Client: The target is a LysM peptidoglycan-binding domain-containing protein from Eubacteriales, possibly just one domain of it.

Target sequence: MRQYTVKPNDTLFMIAKQFGVPLVQLIKANPEISNTKPLYIGQIINIPELLPIPKQLDAIESNAEDIIDDIYAADWEKAVSKVNLIKTNMDELTPLLKEAVVPAELISGMNLAIKNLEQNVIQKKAYSAIAQANRITMYIPDMLDYFKVIIPTDVIRLDYLGRQIILNVEGNDWNEANNNYIAAKKIWERLKPQLDTKYSKDIEDFDQATKTLGESINNKNYQNTIDNANILLDKVDVLETDFKQQNT

Starting minibinder: MSYVNMNLTPEEVKEAVKELKINIKFTEKLIERLKGFKKKTKGLKKNIKDLEIDLKQAKELLKKLEA

Here is the predicted structure of the unmutated complex.
């Protein structure tokens, strides 16, 4: 395990960014550190040495998202083809996840989601298939947290939550829509300070999209919630581009 | 796959009915959206027809489960 000596004005975020380590892994490697206490100059920080992202993680995420699009187009042949790609990539990915010491419950949860996705695609259950494809994307950032990353994995969590809110509303589950909104708001608040202030307009736009979505959910307005969740998802794409630009 | 061929508890039947109703409502909305396209390719027309068949089968299953 590599060590780093805290310098003036360091934060855990700046150290995590410098070494390409997810913040959650940096915190886990330093259990004595509290988010409520500042770092002090000369403090020794353990830097976990992480493997690069397996290409199969990116492929599974991309295919899961593309399956959602295929289902909206009612192209079940393309959806089935992509389920088969996900299965192949997950078989190749599993030993790499174990090498990175990814918890077994994440692996078993992903495999169950893939099995359920396949069943729902075969049965042409559009809502249920989209829900399982989205559930696969929920596991992606939790797995990525065990690897070296370029952008914060929370960006992917916002994508998942935006799609999940749409599904909750389609299933008439406003309580779960609100729970996922609260989670998205918390994630945005911890993600926001990680963006350079030159992206202030994009930060402001995301703040507004978050507020507007919350109001739609509070009013239980079906169409406004769908529209505003899709606007939020568009803004997540902007954040992803910003982080890629900032960190490369 | 037919839910009727499985030994389900009353709670499992209730959840299956809930899931089926959501999928039926969602598929109805999807068909309406796809029919609203100004230009319909042969592929799109086939996909809409297949969804209508699947929707009919799902509604028949729902009727059996609620009987």

Consultant: Every structure and outcome here is a computed prediction, not a measurement.

Client: Tell me whether p.Glu19Ala, p.Phe26Leu and p.Asp54Glu together leave binding better or worse. In the binder's first helix, Glu19 contacts target Lys125 and Ser128, and Phe26 nestles among target Tyr72, Ala126, Tyr127, Ile130 and Glu170. Its second-helix Asp54 salt-bridges target Lys124.

Consultant: Far worse, by prediction, with no reliable placement on the target. Losing a charge and an aromatic ring could both matter, but neither is tested alone here.

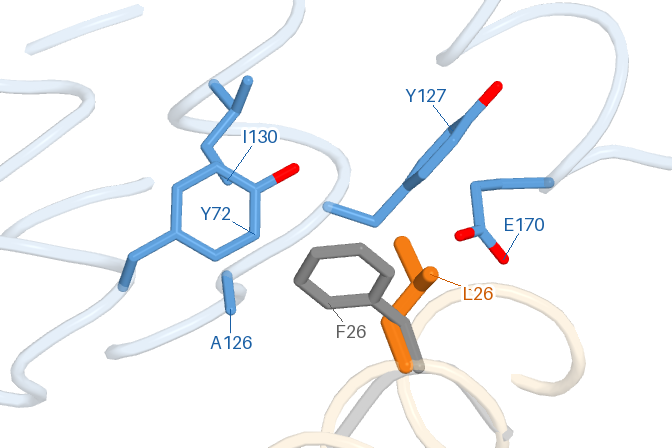
Binder p.Phe26Leu overlaid on the earlier pose, with the old side chain gray, the new one orange, and target Tyr72, Ala126, Tyr127, Ile130 and Glu170 blue. Only one of the repeated predictions is pictured each time, with dashes for its possible hydrogen bonds; the text goes by what most predictions agree on, which may be fewer bonds.

Client: Would you expect p.Thr27Ser, p.Lys29Arg and p.Asn47Arg to help engagement? Thr27 grazes target Ala126, and Lys29 bonds with target Glu170 and Tyr222. In the second helix, Asn47 rests on target Ala74 and hydrogen-bonds to its backbone.

Consultant: Yes, they should help, and this becomes the best design so far. Ser27 still grazes Ala126, while Arg29 keeps the Glu170 salt bridge and leans against Tyr222. Arg47 hydrogen-bonds to the target's Ala73 backbone and lies along its Ala74 and Asp75, though binder Leu51 leaves Ala74. Arginine's reach may suit both sites, but no single mutation can take the credit.

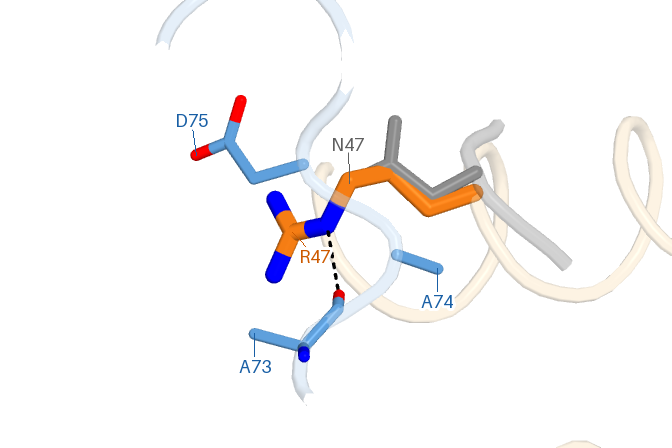
Binder p.Asn47Arg with target Ala73, Ala74 and Asp75.

Client: Do p.Ile22Pro, p.Arg29Asn and p.Arg33His make it stick better? Ile22 touches target Tyr127 and Gly171, Arg29 meets target Glu170 and Tyr222, and Arg33 touches target Tyr72.

Consultant: No, predicted binding is much worse, and no dependable complex emerges. Proline may distort the first helix, and asparagine cannot form a salt bridge, though the effects cannot be separated.

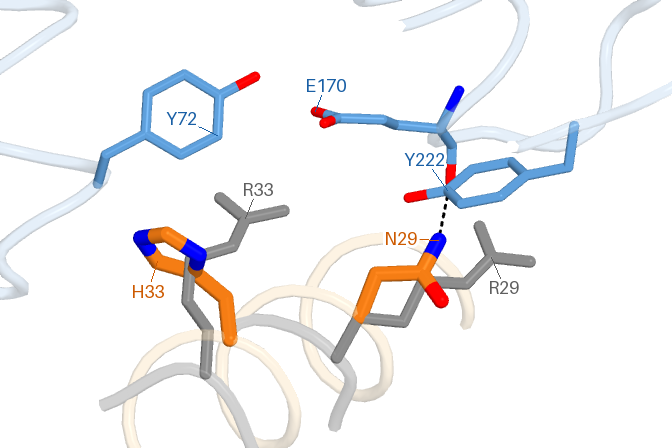
Binder p.Arg29Asn and p.Arg33His with target Tyr72, Glu170 and Tyr222.

Client: Does p.Ser2Thr improve binding, or is it a liability? Ser2, in the binder's opening loop, brushes target Gln123.

Consultant: Neither; it is predicted to be neutral. Thr2 makes no lasting contact, and binder Tyr3 loses its hydrogen bond to target Lys125, suggesting that this bond matters little.

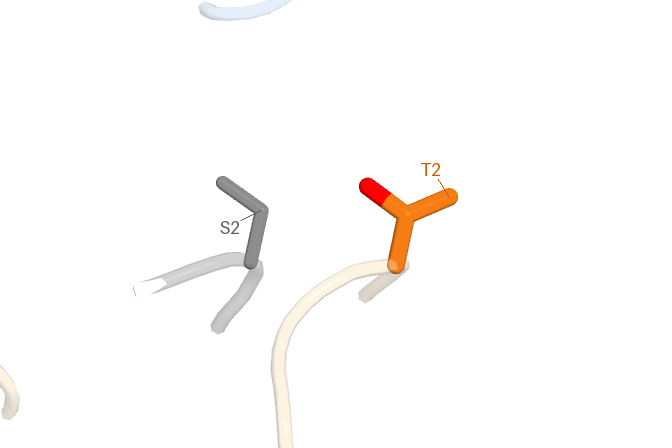
Binder p.Ser2Thr, with the old binder overlaid on the new pose and no target residue close enough to draw.

Client: With p.Met1Pro, would you call the binder stronger or weaker? Met1 has no stable hold on the target.

Consultant: Neither; modelled binding is comparable to before. Pro1 only skims target Gln123, and a loose chain end probably accommodates proline easily.

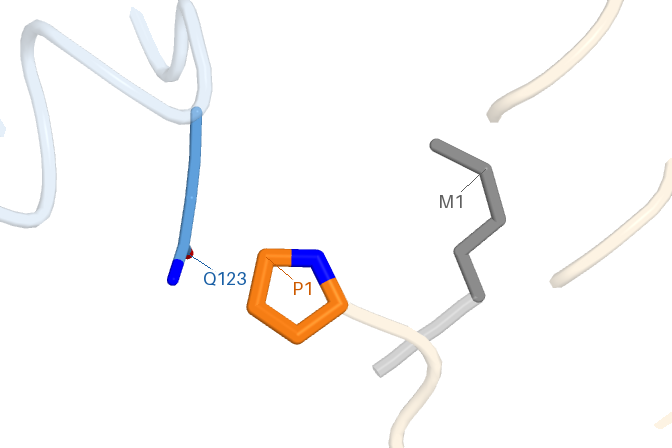
Binder p.Met1Pro near target Gln123, with the old binder overlaid on the new pose.

Client: Tell me whether p.Asn23Asp, p.Phe26Pro and p.Arg33Trp leave binding better or worse. Asn23 touches target Lys125 and Tyr127, and hydrogen-bonds to the backbone of Ala126, Tyr127 and Ser128 and to the Ser128 side chain. Phe26 occupies its site between target Tyr72 and Tyr127, and Arg33 touches Tyr72.

Consultant: Far worse in the prediction, which finds no convincing arrangement. Aspartate lacks asparagine's hydrogen-bond donor, proline removes the aromatic ring and strains a helix, and tryptophan adds bulk. Any of these could contribute.

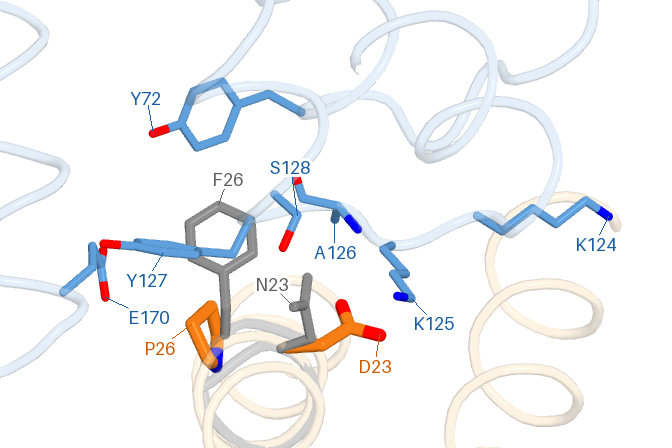
Binder p.Phe26Pro and p.Asn23Asp overlaid on the earlier pose, near target Tyr72, Lys124 through Ser128, and Glu170.

Client: Would you expect p.Phe26Asn alone to help? It replaces the ring surrounded by target Tyr72, Ala126, Tyr127, Ile130 and Glu170.

Consultant: No, it should hinder engagement severely; the binder no longer docks convincingly. A small polar side chain probably cannot fill this largely hydrophobic site. The leucine and proline variants fit a need for the ring, although both carry other mutations.

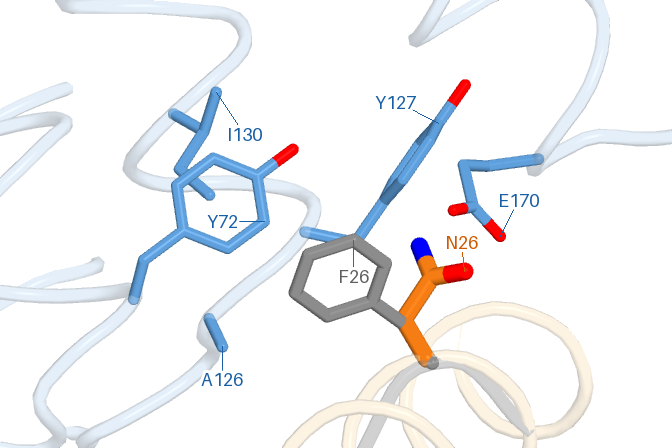
Binder p.Phe26Asn overlaid on the earlier pose, with target Tyr72, Ala126, Tyr127, Ile130 and Glu170.

Client: Does p.Arg47Leu make it stick better? Arg47 bonds to the target's Ala73 backbone and lies along its Ala74 and Asp75.

Consultant: No, it makes predicted binding worse. The binder shifts, with Leu47 against target Ala74, Trp76 and Lys124. Binder Ile22 gains target Asp173, and binder Lys25 gains target Gly171 and Asn172, but binder Tyr3 and Glu19 lose their polar bonds to the target. Leucine's side chain cannot hydrogen-bond, which may let the binder slip.

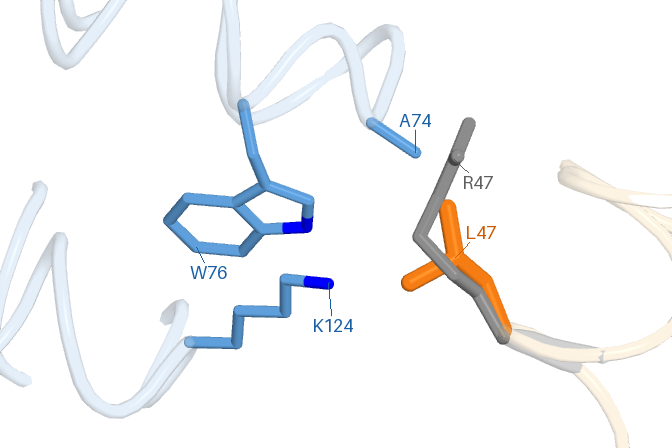
Binder p.Arg47Leu with target Ala74, Trp76 and Lys124, the old binder overlaid on the new pose.

Client: Do p.Asn5Asp, p.Glu32Lys and p.Gln57Lys improve binding, or are they a liability? They sit in the opening loop, first helix and second helix respectively, and none consistently touches the target.

Consultant: Neither; the set is computed to be neutral. The replacements also stay clear, which probably explains why the charge changes are tolerated.

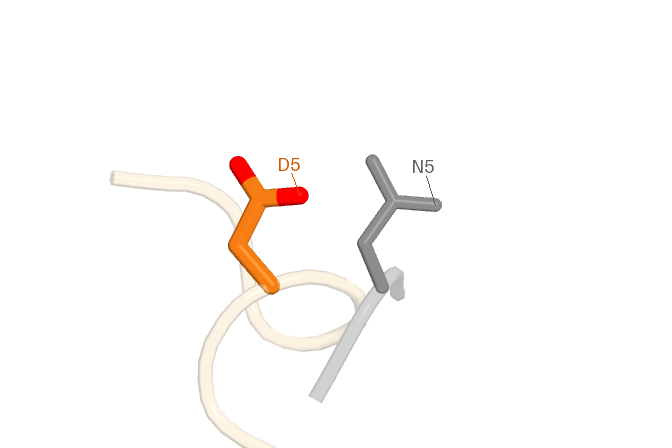
Binder p.Asn5Asp, with no target residue close enough to draw.

Client: With p.Ile31Leu, would you call the binder stronger or weaker? Ile31 is in the first helix, without a regular target contact.

Consultant: Stronger, as modelled, so this is now the best design so far. Leu31 makes no regular contact either, and binder Tyr3 loses its bond to target Lys125, so contacts do not explain the gain. Leucine generally favors helices more than isoleucine and might steady the fold.

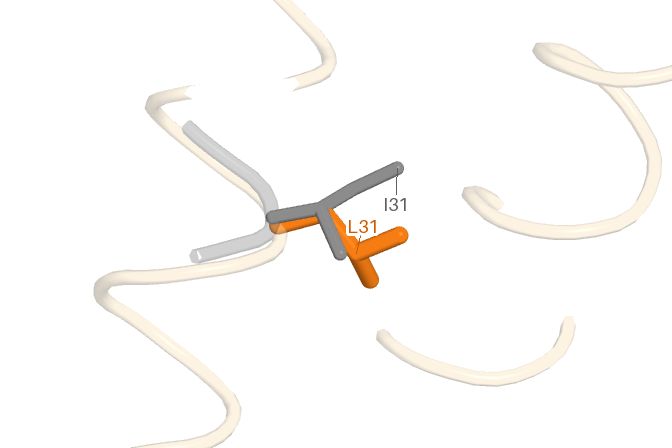
Binder p.Ile31Leu, with no target residue within drawing range.

Client: Tell me whether p.Met1Pro leaves binding better or worse now that Leu31 is in place. Met1 still has no persistent contact.

Consultant: Neither; predicted binding looks about equal. Pro1 also stays free, consistent with a tip that contributes little.

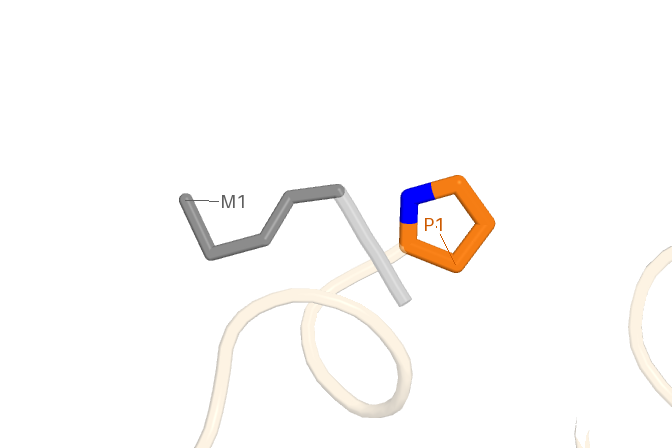
Binder p.Met1Pro, with the old binder overlaid on the new pose and no target residue near enough to show.

Client: Would you expect p.Glu19Lys, p.Arg29Val and p.Arg33Met to help? Glu19 salt-bridges target Lys125 and hydrogen-bonds to target Ser128. Arg29 meets target Glu170 and Tyr222, while Arg33 now only brushes target Tyr72.

Consultant: No, they should hinder engagement greatly, and no trustworthy binding position is found. Lys19 would put a positive charge by the target's Lys125, and Val29 cannot pair with Glu170. Losing both salt bridges is a plausible cause, but the mutations are not isolated.

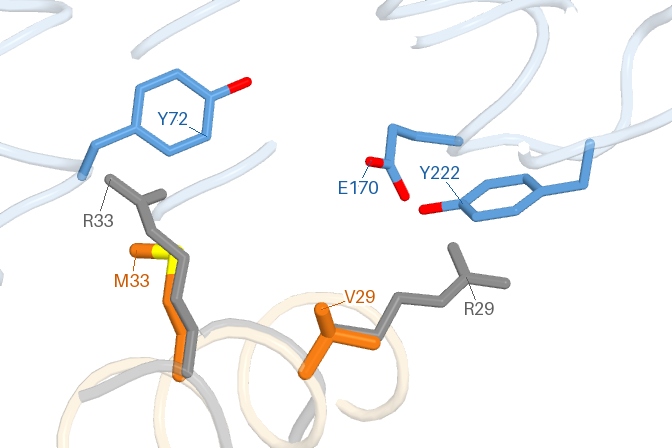
Binder p.Arg33Met and p.Arg29Val overlaid on the earlier pose, with target Tyr72, Glu170 and Tyr222.

Client: Does p.Ser2Thr make the Leu31 design stick better? Here Ser2 has no steady partner on the target.

Consultant: No, predicted binding stays roughly where it was. Thr2 finds no partner either, so its extra methyl group seems irrelevant.

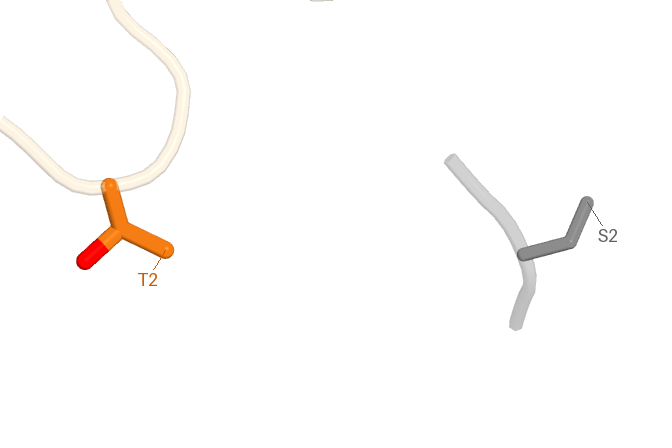
Binder p.Ser2Thr, with the old binder overlaid on the new pose and no target residue near enough to show.

Client: Does p.Asn23Ala improve binding, or is it a liability? Asn23 touches target Lys125 and hydrogen-bonds along target Ala126, Tyr127 and Ser128.

Consultant: It is predicted to be a major liability. Ala23 retains only contact with Tyr127. Binder Glu19 loses target Lys125 and Ser128, and binder Arg29 loses its bridge to target Glu170. Binder Ile22 and Lys25 gain contacts along target Gly171 to Asp173, which do not compensate. The amide, also absent in the aspartate variant, probably holds the helix in register.

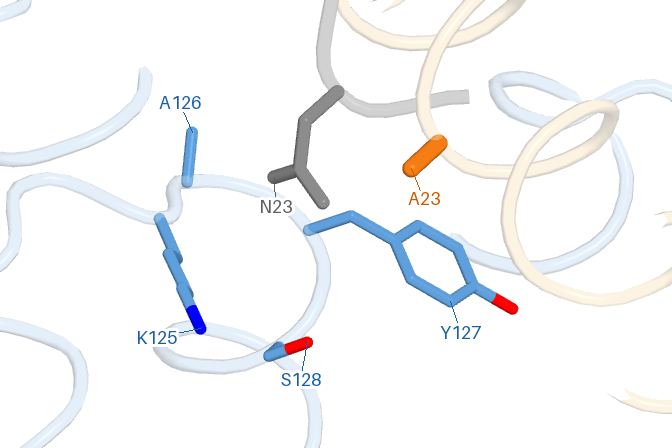
Binder p.Asn23Ala with target Lys125, Ala126, Tyr127 and Ser128.

Client: With p.Arg47Ile, would you call the binder stronger or weaker? Arg47 still bonds to the target's Ala73 backbone and contacts its Ala74 and Asp75.

Consultant: Weaker, by prediction. Ile47 reaches only Ala74, and binder Leu34 loses target Ala73, although binder Arg29 gains a hydrogen bond to target Tyr222. As with leucine, a shorter nonpolar side chain seems a poor substitute for arginine's reach and hydrogen bonding.

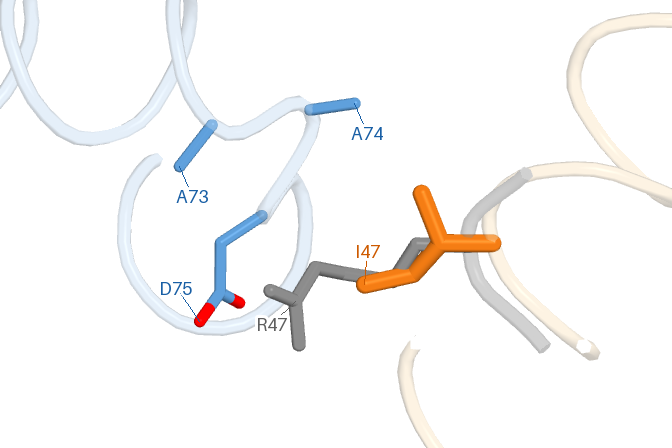
Binder p.Arg47Ile with target Ala73, Ala74 and Asp75.

Client: Which design comes out best overall?

Consultant: The one carrying p.Thr27Ser, p.Lys29Arg, p.Ile31Leu and p.Asn47Arg. It is predicted to bind better than the start, with a confidently modelled interface.

Final sequence: MSYVNMNLTPEEVKEAVKELKINIKFSERLLERLKGFKKKTKGLKKRIKDLEIDLKQAKELLKKLEA

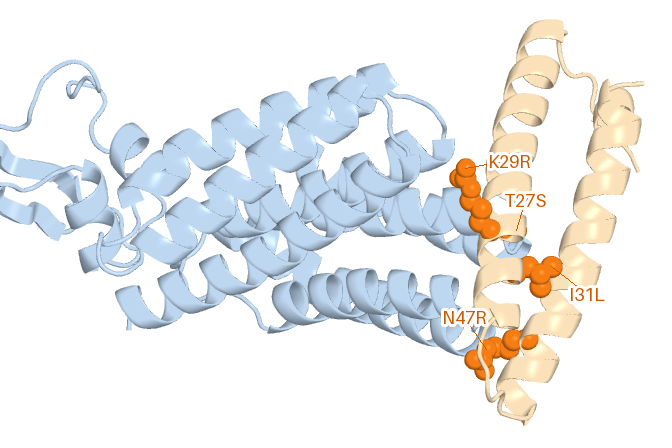
The whole final complex, with the target pale blue, the binder pale orange and side chains that differ from the start as orange spheres.

Client: What does this target want from a binder?

Consultant: The predictions most clearly favor Asn23, whose amide bonds along target Ala126 to Ser128, and aromatic Phe26, set between target Tyr72 and Tyr127. At binder position 47 they prefer long, polar arginine to leucine or isoleucine for the target's Ala73 to Asp75 stretch.

The favored design also matches charges, pairing binder Glu19, Arg29 and Asp54 with target Lys125, Glu170 and Lys124 respectively, though none is tested alone. Its hydrophobic Ile22, Leu30 and Leu34 cover target Tyr127, Tyr72 and Ala73, and Leu31 seems to help indirectly.

The binder's tip and positions 5, 32 and 57 tolerate the changes tried. The predictions argue against removing the amide at 23 or the ring at 26 and, less directly, against breaking the salt bridges or putting proline in the first helix.